The target is a DUF4440 domain-containing protein from Actinomycetota.

Target sequence: MEWEELLELEHRGWRSLCDGTGADFYGRLMTENGVMVLAHGHVFHRQNVIDSLSEAPPWRTYEITEERIIPLSESSAVLVYRGRAYREGADPVFTALMSSVYVRRGTEWALAVYQQTPVLEAVT

Starting binder sequence: GLDIRELPYPGDNLYAIVLNMIAKHLRLRRRARDSGTDADRRAAREARRKAAEFIRMFIEAVALYSDEAEPLKRELRSALNGEGALGRRLAQ

Predicted structure:
């Protein structure tokens, strides 16, 4: 199982959130019954993801660090990493520990679960 | 401190998404009024339904972190009708 393909796919996903093509990208990538388990406490099914990303302001840029692959089977794996999203400032406006569950669908990978565990910083 | 309306995607973007959905509904409602067609009326109703769903989800998220969820819900629901300062602003 070639994990670098999954990491590249994750990068393509983040780039789609930066250039405004996320609804198209994730709408194609997600399995029919796939879900995003999101930092605000809601589970978005595929159509919720498409609808929300169609209206979402894009990020300026992003960062993926601390990535690792957890193989689950010959045809499934989890990519775990730290993601950061940026708007205008030098500091990220969103940081999360991410889990992306990929499954093989013929010759292509598809996204079955996308989970965010946000890292929150207190401001006093 | 933490402001749920300012959280990054998905939290931060959820408020921005809600505002964009309200504005889209109001634009489509105006278009349907101008054209009078069933297709435009259906599009406006669909956009309203989506906006209402996302308002609920955003307010549920706000309620986890703030006791100001009810006034914000009223403001967003009024805005969905094109009313209040926010609704008038989004209708432009």
């Amino acid at each position: 199982m070639e994990w670098e393909e999954l990491l590249e796919l994750e990068h393509r996903g983040w780039r789609s959130l930066c250039d405004g093509t996320g609804a198209d990208f994730y709408g194609r990538l997600m399995t029919e019954n796939g879900v995003m388990v999101l930092a605000h406490g809601h589970v978005f099914h595929r159509q919720n993801v498409i609808d929300s990303l169609s209206e979402a302001p894009p990020w300026r840029t992003y960062e993926i660090t601390e990535e690792r692959i957890i193989p689950l089977s010959e045809s499934s794996a989890v990519l775990v990493y730290r993601g950061r999203a940026y708007r205008e400032g030098a500091d990220p406006v969103f940081t999360a520990l991410m889990s992306s569950v990929y499954v093989r669908r013929g010759t292509e990978w598809a996204l079955a679960v996308y989970q965010q565990t946000p890292v929150l910083e207190a401001v006093t | 401190g933490l402001d749920i309306r300012e959280l990054p995607y998905p939290g931060d973007n959820l408020y921005a998404i809600v505002l964009n959905m309200i504005a889209k509904h109001l634009r489509l409602r105006r278009r349907a009024r101008d054209s009078g067609t069933d297709a435009d009326r259906r599009a406006a109703r669909e956009a309203r339904r989506k906006a209402a769903e996302f308002i609920r989800m955003f307010i549920e998220a706000v309620a986890l972190y703030s006791d100001e969820a009810e006034p914000l819900k009223r403001e967003l629901r009024s805005a969905l009708n094109g009313e209040g300062a926010l609704g008038r602003r989004l209708a432009q």

All structures and binding effects described here are computed, not measured.

## Design 1: P8V/I17N

Compared with the starting binder, our first template, the binder carrying P8V/I17N shows a large loss of predicted affinity. In the binder's first helix, I17 rests against target S52, E55 and A56. Asparagine trades this packing for hydrogen bonds to S52, which may not repay the cost of shedding its water. In the binder's loop, V8 gains packing against target W59 and F94, so I17N is the likelier cause.

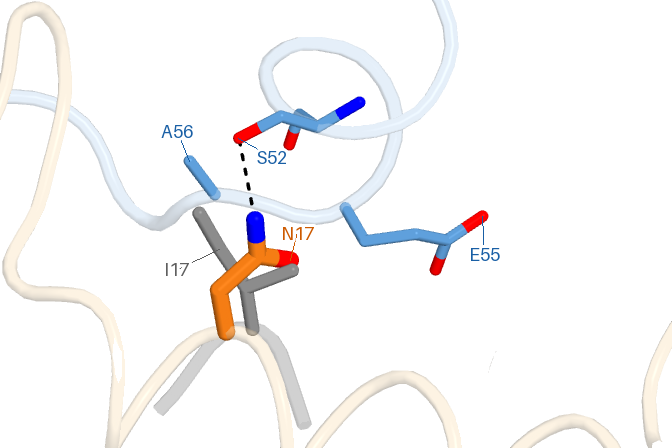
I17N beside target S52, E55 and A56, with the old side chain gray, the new one orange and target residues blue. Throughout, dashed lines are the polar contacts of just the one model drawn; the text follows the consensus of the predictions, so the two can differ.

## Design 2: Y9D

For mutant Y9D, predicted binding is preserved. Y9, in helix 1, only grazes target L38, F94 and Q116, and aspartate only grazes W59. The aromatic ring apparently contributes little here. The template stays unchanged.

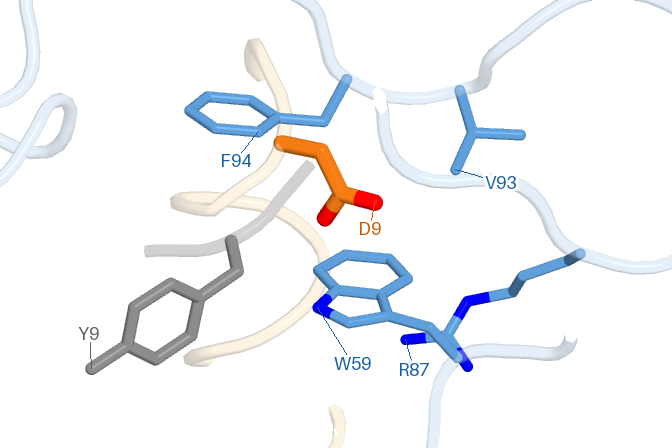
Y9D near target W59, R87, V93 and F94, with the old binder laid onto the new pose.

## Design 3: M57A/E60A

With M57A/E60A in place, modelled binding is far weaker than for the template. In helix 2, M57 lies against target strand residues H42 and F44 and forms a backbone hydrogen bond to H42. Alanine keeps only the H42 packing, while E60A gives up most of its own contact with that histidine. New contacts from binder Y9 to target F44 and S52 evidently do not compensate.

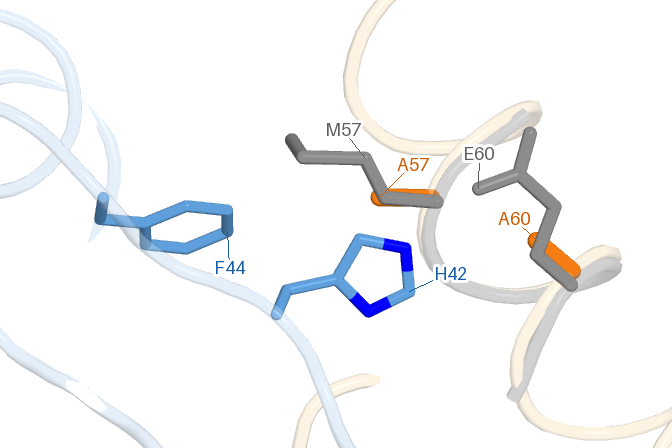
M57A/E60A opposite target H42 and F44.

## Design 4: L7M/F54E

L7M/F54E is predicted to be a major setback. Binder loop residue L7 has no lasting contact with the target, whereas F54 in helix 2 sits against target F44, D51 and S52. Glutamate would remove the ring and bring negative charge near D51. This is a plausible cause, but the mutant cannot be placed reliably on the target.

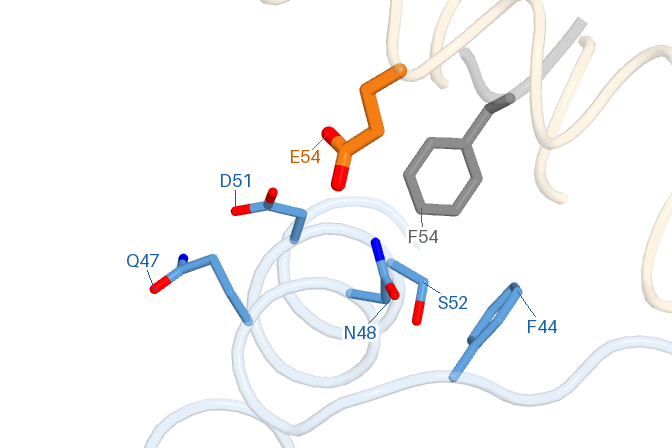
F54E laid onto the template's pose, with target F44, Q47, N48, D51 and S52.

## Design 5: M21K/E60Y

Relative to the template, the binder carrying M21K/E60Y shows a steep drop in computed affinity. M21 in helix 1 lies along target D51 and E55, and binder E60 meets target H42. Lysine might seem suited to two acidic neighbours, but methionine may fit against them without the cost of burying a charge. No dependable bound structure emerges, so either mutation could be responsible.

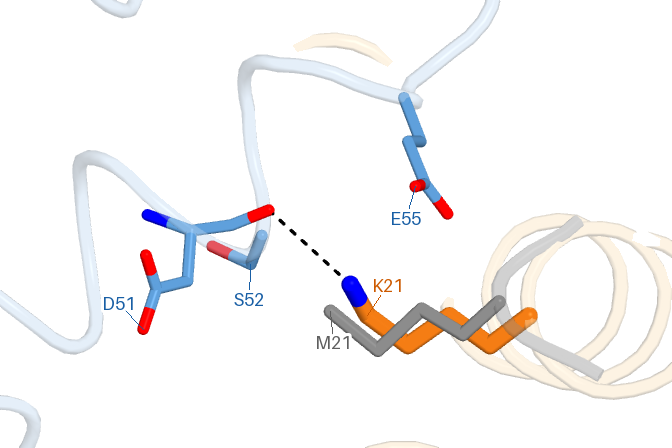
M21K beside target D51, S52 and E55.

## Design 6: I17Q/F54R

For mutant I17Q/F54R, predicted binding is greatly diminished. Binder I17 and F54 converge on target S52 from different helices, and both become polar. The mutant's position on the target is uncertain, but the result suggests that a possible charge pair between arginine and target D51 cannot replace the lost hydrophobic packing.

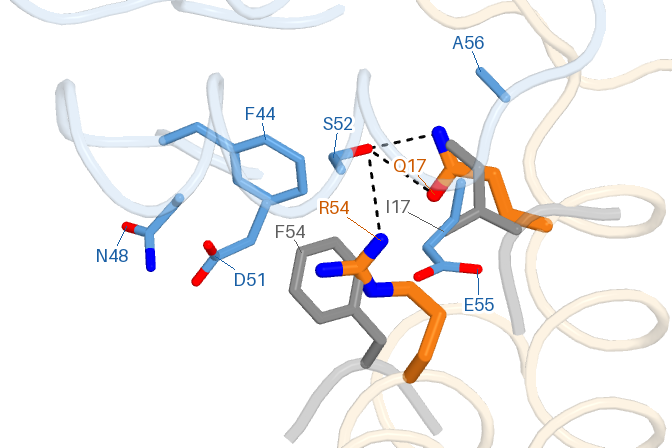
I17Q/F54R with target F44, N48, D51, S52, E55 and A56.

## Design 7: E53G/F54V

With E53G/F54V in place, binding is expected to be much weaker than for the template. Glycine removes the hydrogen bond from E53 to target N48 and may loosen helix 2. Valine is hydrophobic but short, and merely brushes target S52. The binder shifts, bringing its L7 onto target H40 and its Y9 onto F44 and S52. Position 54 probably needs size as well as hydrophobicity.

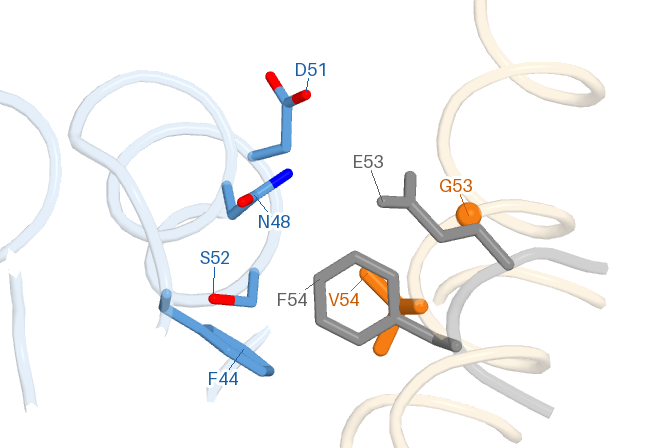
E53G/F54V facing target F44, N48, D51 and S52.

## Design 8: G11V/E60A

G11V/E60A is likely an improvement in predicted binding, and it becomes the template. V11 adds a faint contact with target H40, while A60 retains little contact with H42. These changes hardly explain the gain, although replacing a flexible glycine may steady helix 1. Because E60A is tolerated here, M57A becomes the main suspect in design 3.

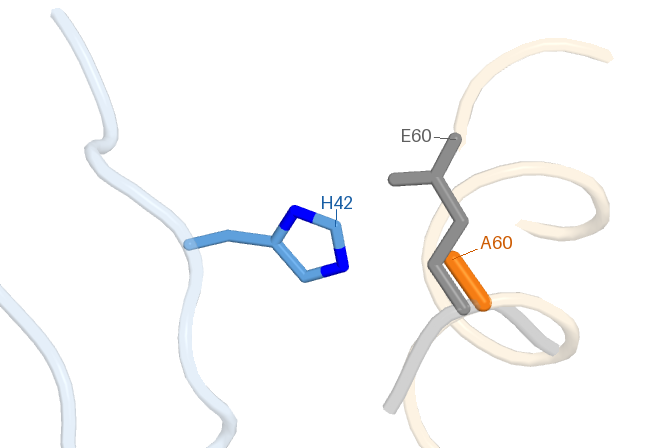
E60A next to target H42.

## Design 9: N13D/L14K

Against the new template, the binder carrying N13D/L14K shows a large loss of modelled affinity. In helix 1, D13 turns a hydrogen bond with target R87 into a salt bridge, and K14 still meets target H40 as leucine does. However, binder I17 loses its packing against target S52. The new charges may be costly to desolvate or may disturb how the helix sits.

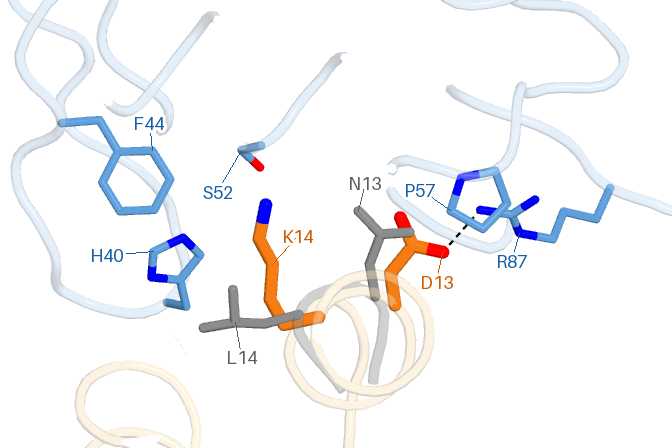
N13D/L14K among target H40, F44, S52, P57 and R87.

## Design 10: E6A/Y9I

For mutant E6A/Y9I, predicted binding is enhanced, and both mutations are carried forward. Binder loop position 6 makes no steady contact either way. Y9, which in this template lies against target W59, R87 and F94, gives way to an isoleucine that skims A39 and H40. Binder P10 exchanges target H40 for P118, and binder N13 gains packing against W59. The smaller side chain may let its neighbours settle better, but its effect cannot be separated from that of E6A.

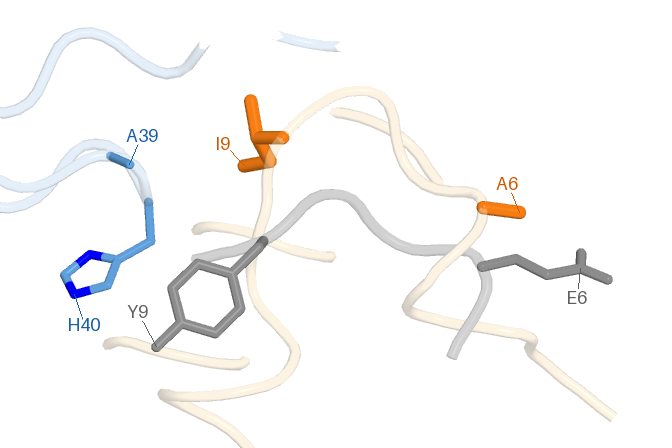
E6A/Y9I with target A39 and H40, the old binder laid onto the new pose.

## Design 11: L14P/K24I

With L14P/K24I in place, computed binding is far weaker than for the template. Proline lacks the backbone amide hydrogen that a helix needs, so it may distort helix 1 where L14 meets target H40. Isoleucine cannot form the salt bridge that K24 makes with target E55. Either could explain why no convincing complex is found.

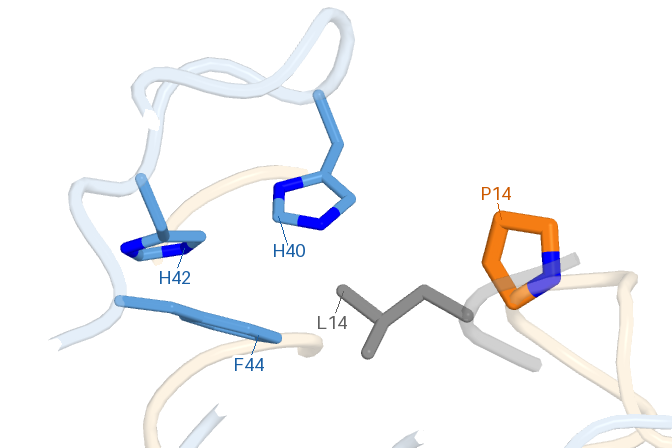
L14P laid onto the template's pose, with target H40, H42 and F44.

## Design 12: D12Q

D12Q is predicted to be an improvement and joins the template. Neither side chain makes steady contact with the target, so the effect is probably indirect. Binder P10 returns from target P118 to H40, and binder N13 leaves W59. Glutamine generally suits a helix better than aspartate does, and losing a negative charge may help helix 1 approach a site containing target D51 and E55.

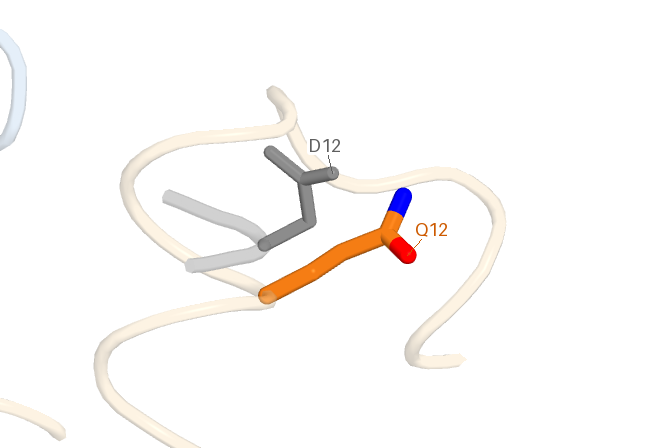
D12Q, with no target residue close enough to be drawn.

## Design 13: M57Y

In comparison to the template, the binder carrying M57Y shows essentially no change in predicted affinity. Tyrosine keeps the backbone hydrogen bond to target H42 and the packing against H42 and F44, although binder F54 loses touch with target N48. Either large side chain seems able to cover this strand. The template retains methionine.

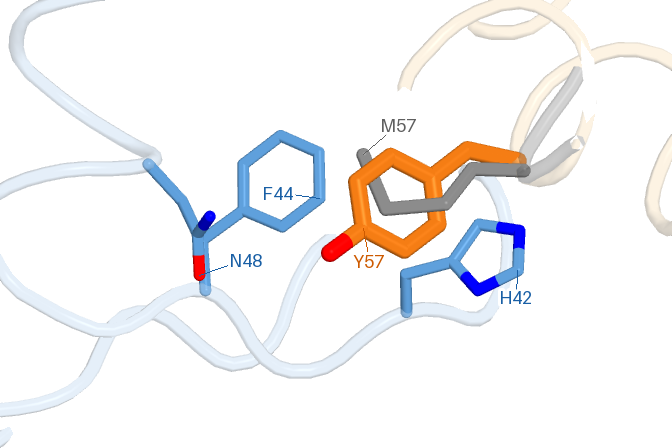
M57Y with target H42, F44 and N48.

## Design 14: N13E/F54N

For mutant N13E/F54N, modelled binding is diminished. Binder E13 gains packing against target W59 and a salt bridge with R87. In contrast, N54 only just reaches target F44, whereas phenylalanine spans F44, N48, D51 and S52. Losing the ring probably outweighs any benefit at position 13.

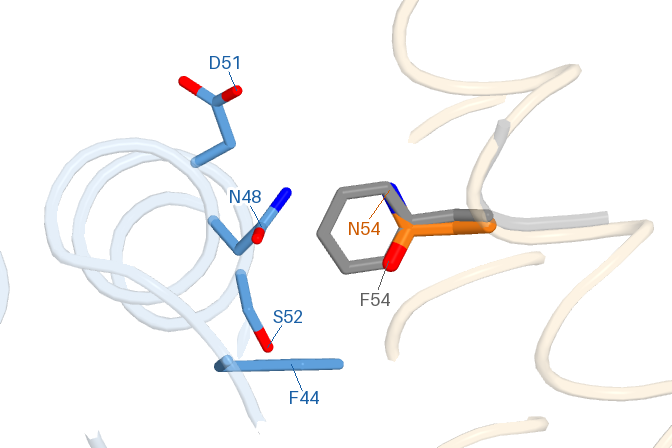
F54N opposite target F44, N48, D51 and S52.

## Design 15: K50V/M57G

With K50V/M57G in place, predicted binding is weaker than for the template. In helix 2, V50 still touches target D51 but lacks lysine's salt bridge. G57 keeps the backbone hydrogen bond to target H42 but has no side chain to cover H42 and F44. Both losses may contribute, as may glycine's flexibility.

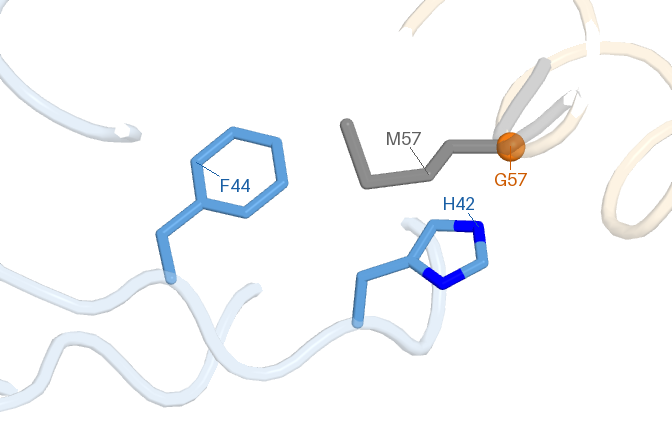
M57G beside target H42 and F44.

## Design 16: I9V/A16E

I9V/A16E is likely neutral for predicted binding and is not kept. V9 maintains contact with target W59 and adds V93, while E16 rests on target P57 as alanine does. Binder N13 also reaches P57. The contact between helix 1 and this target loop appears tolerant, although opposing effects could cancel.

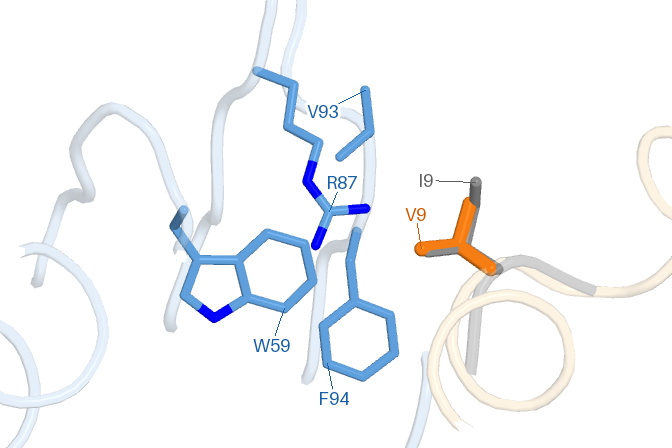
I9V near target W59, R87, V93 and F94.

## Design 17: A16R

Compared with the template, the binder carrying A16R shows about the same computed affinity. Arginine preserves the contact with target P57 but places a positive charge near target R87. Any repulsion seems small or offset, perhaps because water screens it. The template keeps alanine.

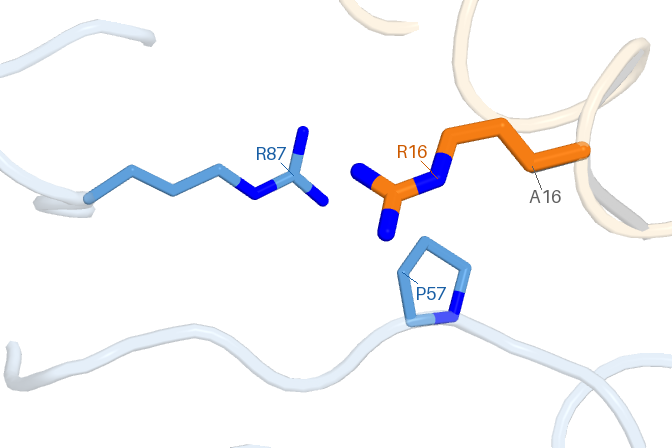
A16R beside target P57 and R87.

## The best design and what the predictions favor

Design 12 is the best overall. It carries E6A/Y9I/G11V/D12Q/E60A and is predicted to bind far better than the starting binder, with a confidently modelled interface.

Final sequence: GLDIRALPIPVQNLYAIVLNMIAKHLRLRRRARDSGTDADRRAAREARRKAAEFIRMFIAAVALYSDEAEPLKRELRSALNGEGALGRRLAQ

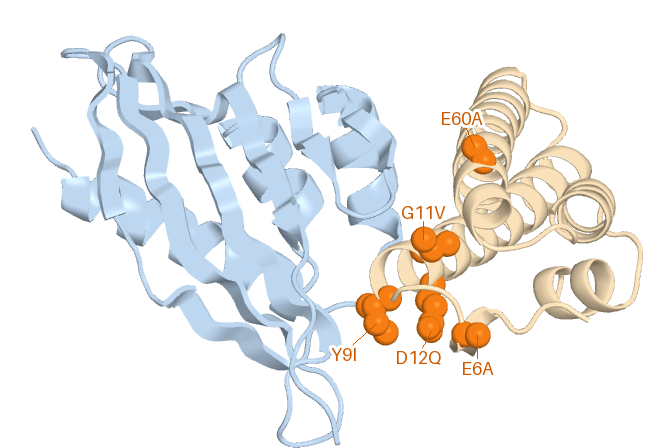
The final complex, with the target pale blue, the binder pale orange and side chains that differ from the start as orange spheres.

The predictions favor two binder helices that present hydrophobic side chains to the target's helix around D51, S52 and E55 and to its strand bearing H42 and F44. Binder I17 and a large aromatic F54 appear central, with methionine or tyrosine at position 57. L14 and M21 extend this surface, and P10 meets target A39, H40 and F94. The evidence against replacing the central residues comes from paired mutations, so individual contributions remain inferences.

Around this core, the favored design keeps salt bridges from binder K24 and K50 to target E55 and D51, respectively. It also keeps hydrogen bonds from binder N13, N20 and E53 to target R87, the E55 backbone and N48. Binder positions 9 and 16 accept varied side chains, and position 12 does better with glutamine than with aspartate. The predictions argue against polar or charged replacements in the hydrophobic core, small side chains at 54 or 57, and new glycines or prolines at helical contact positions.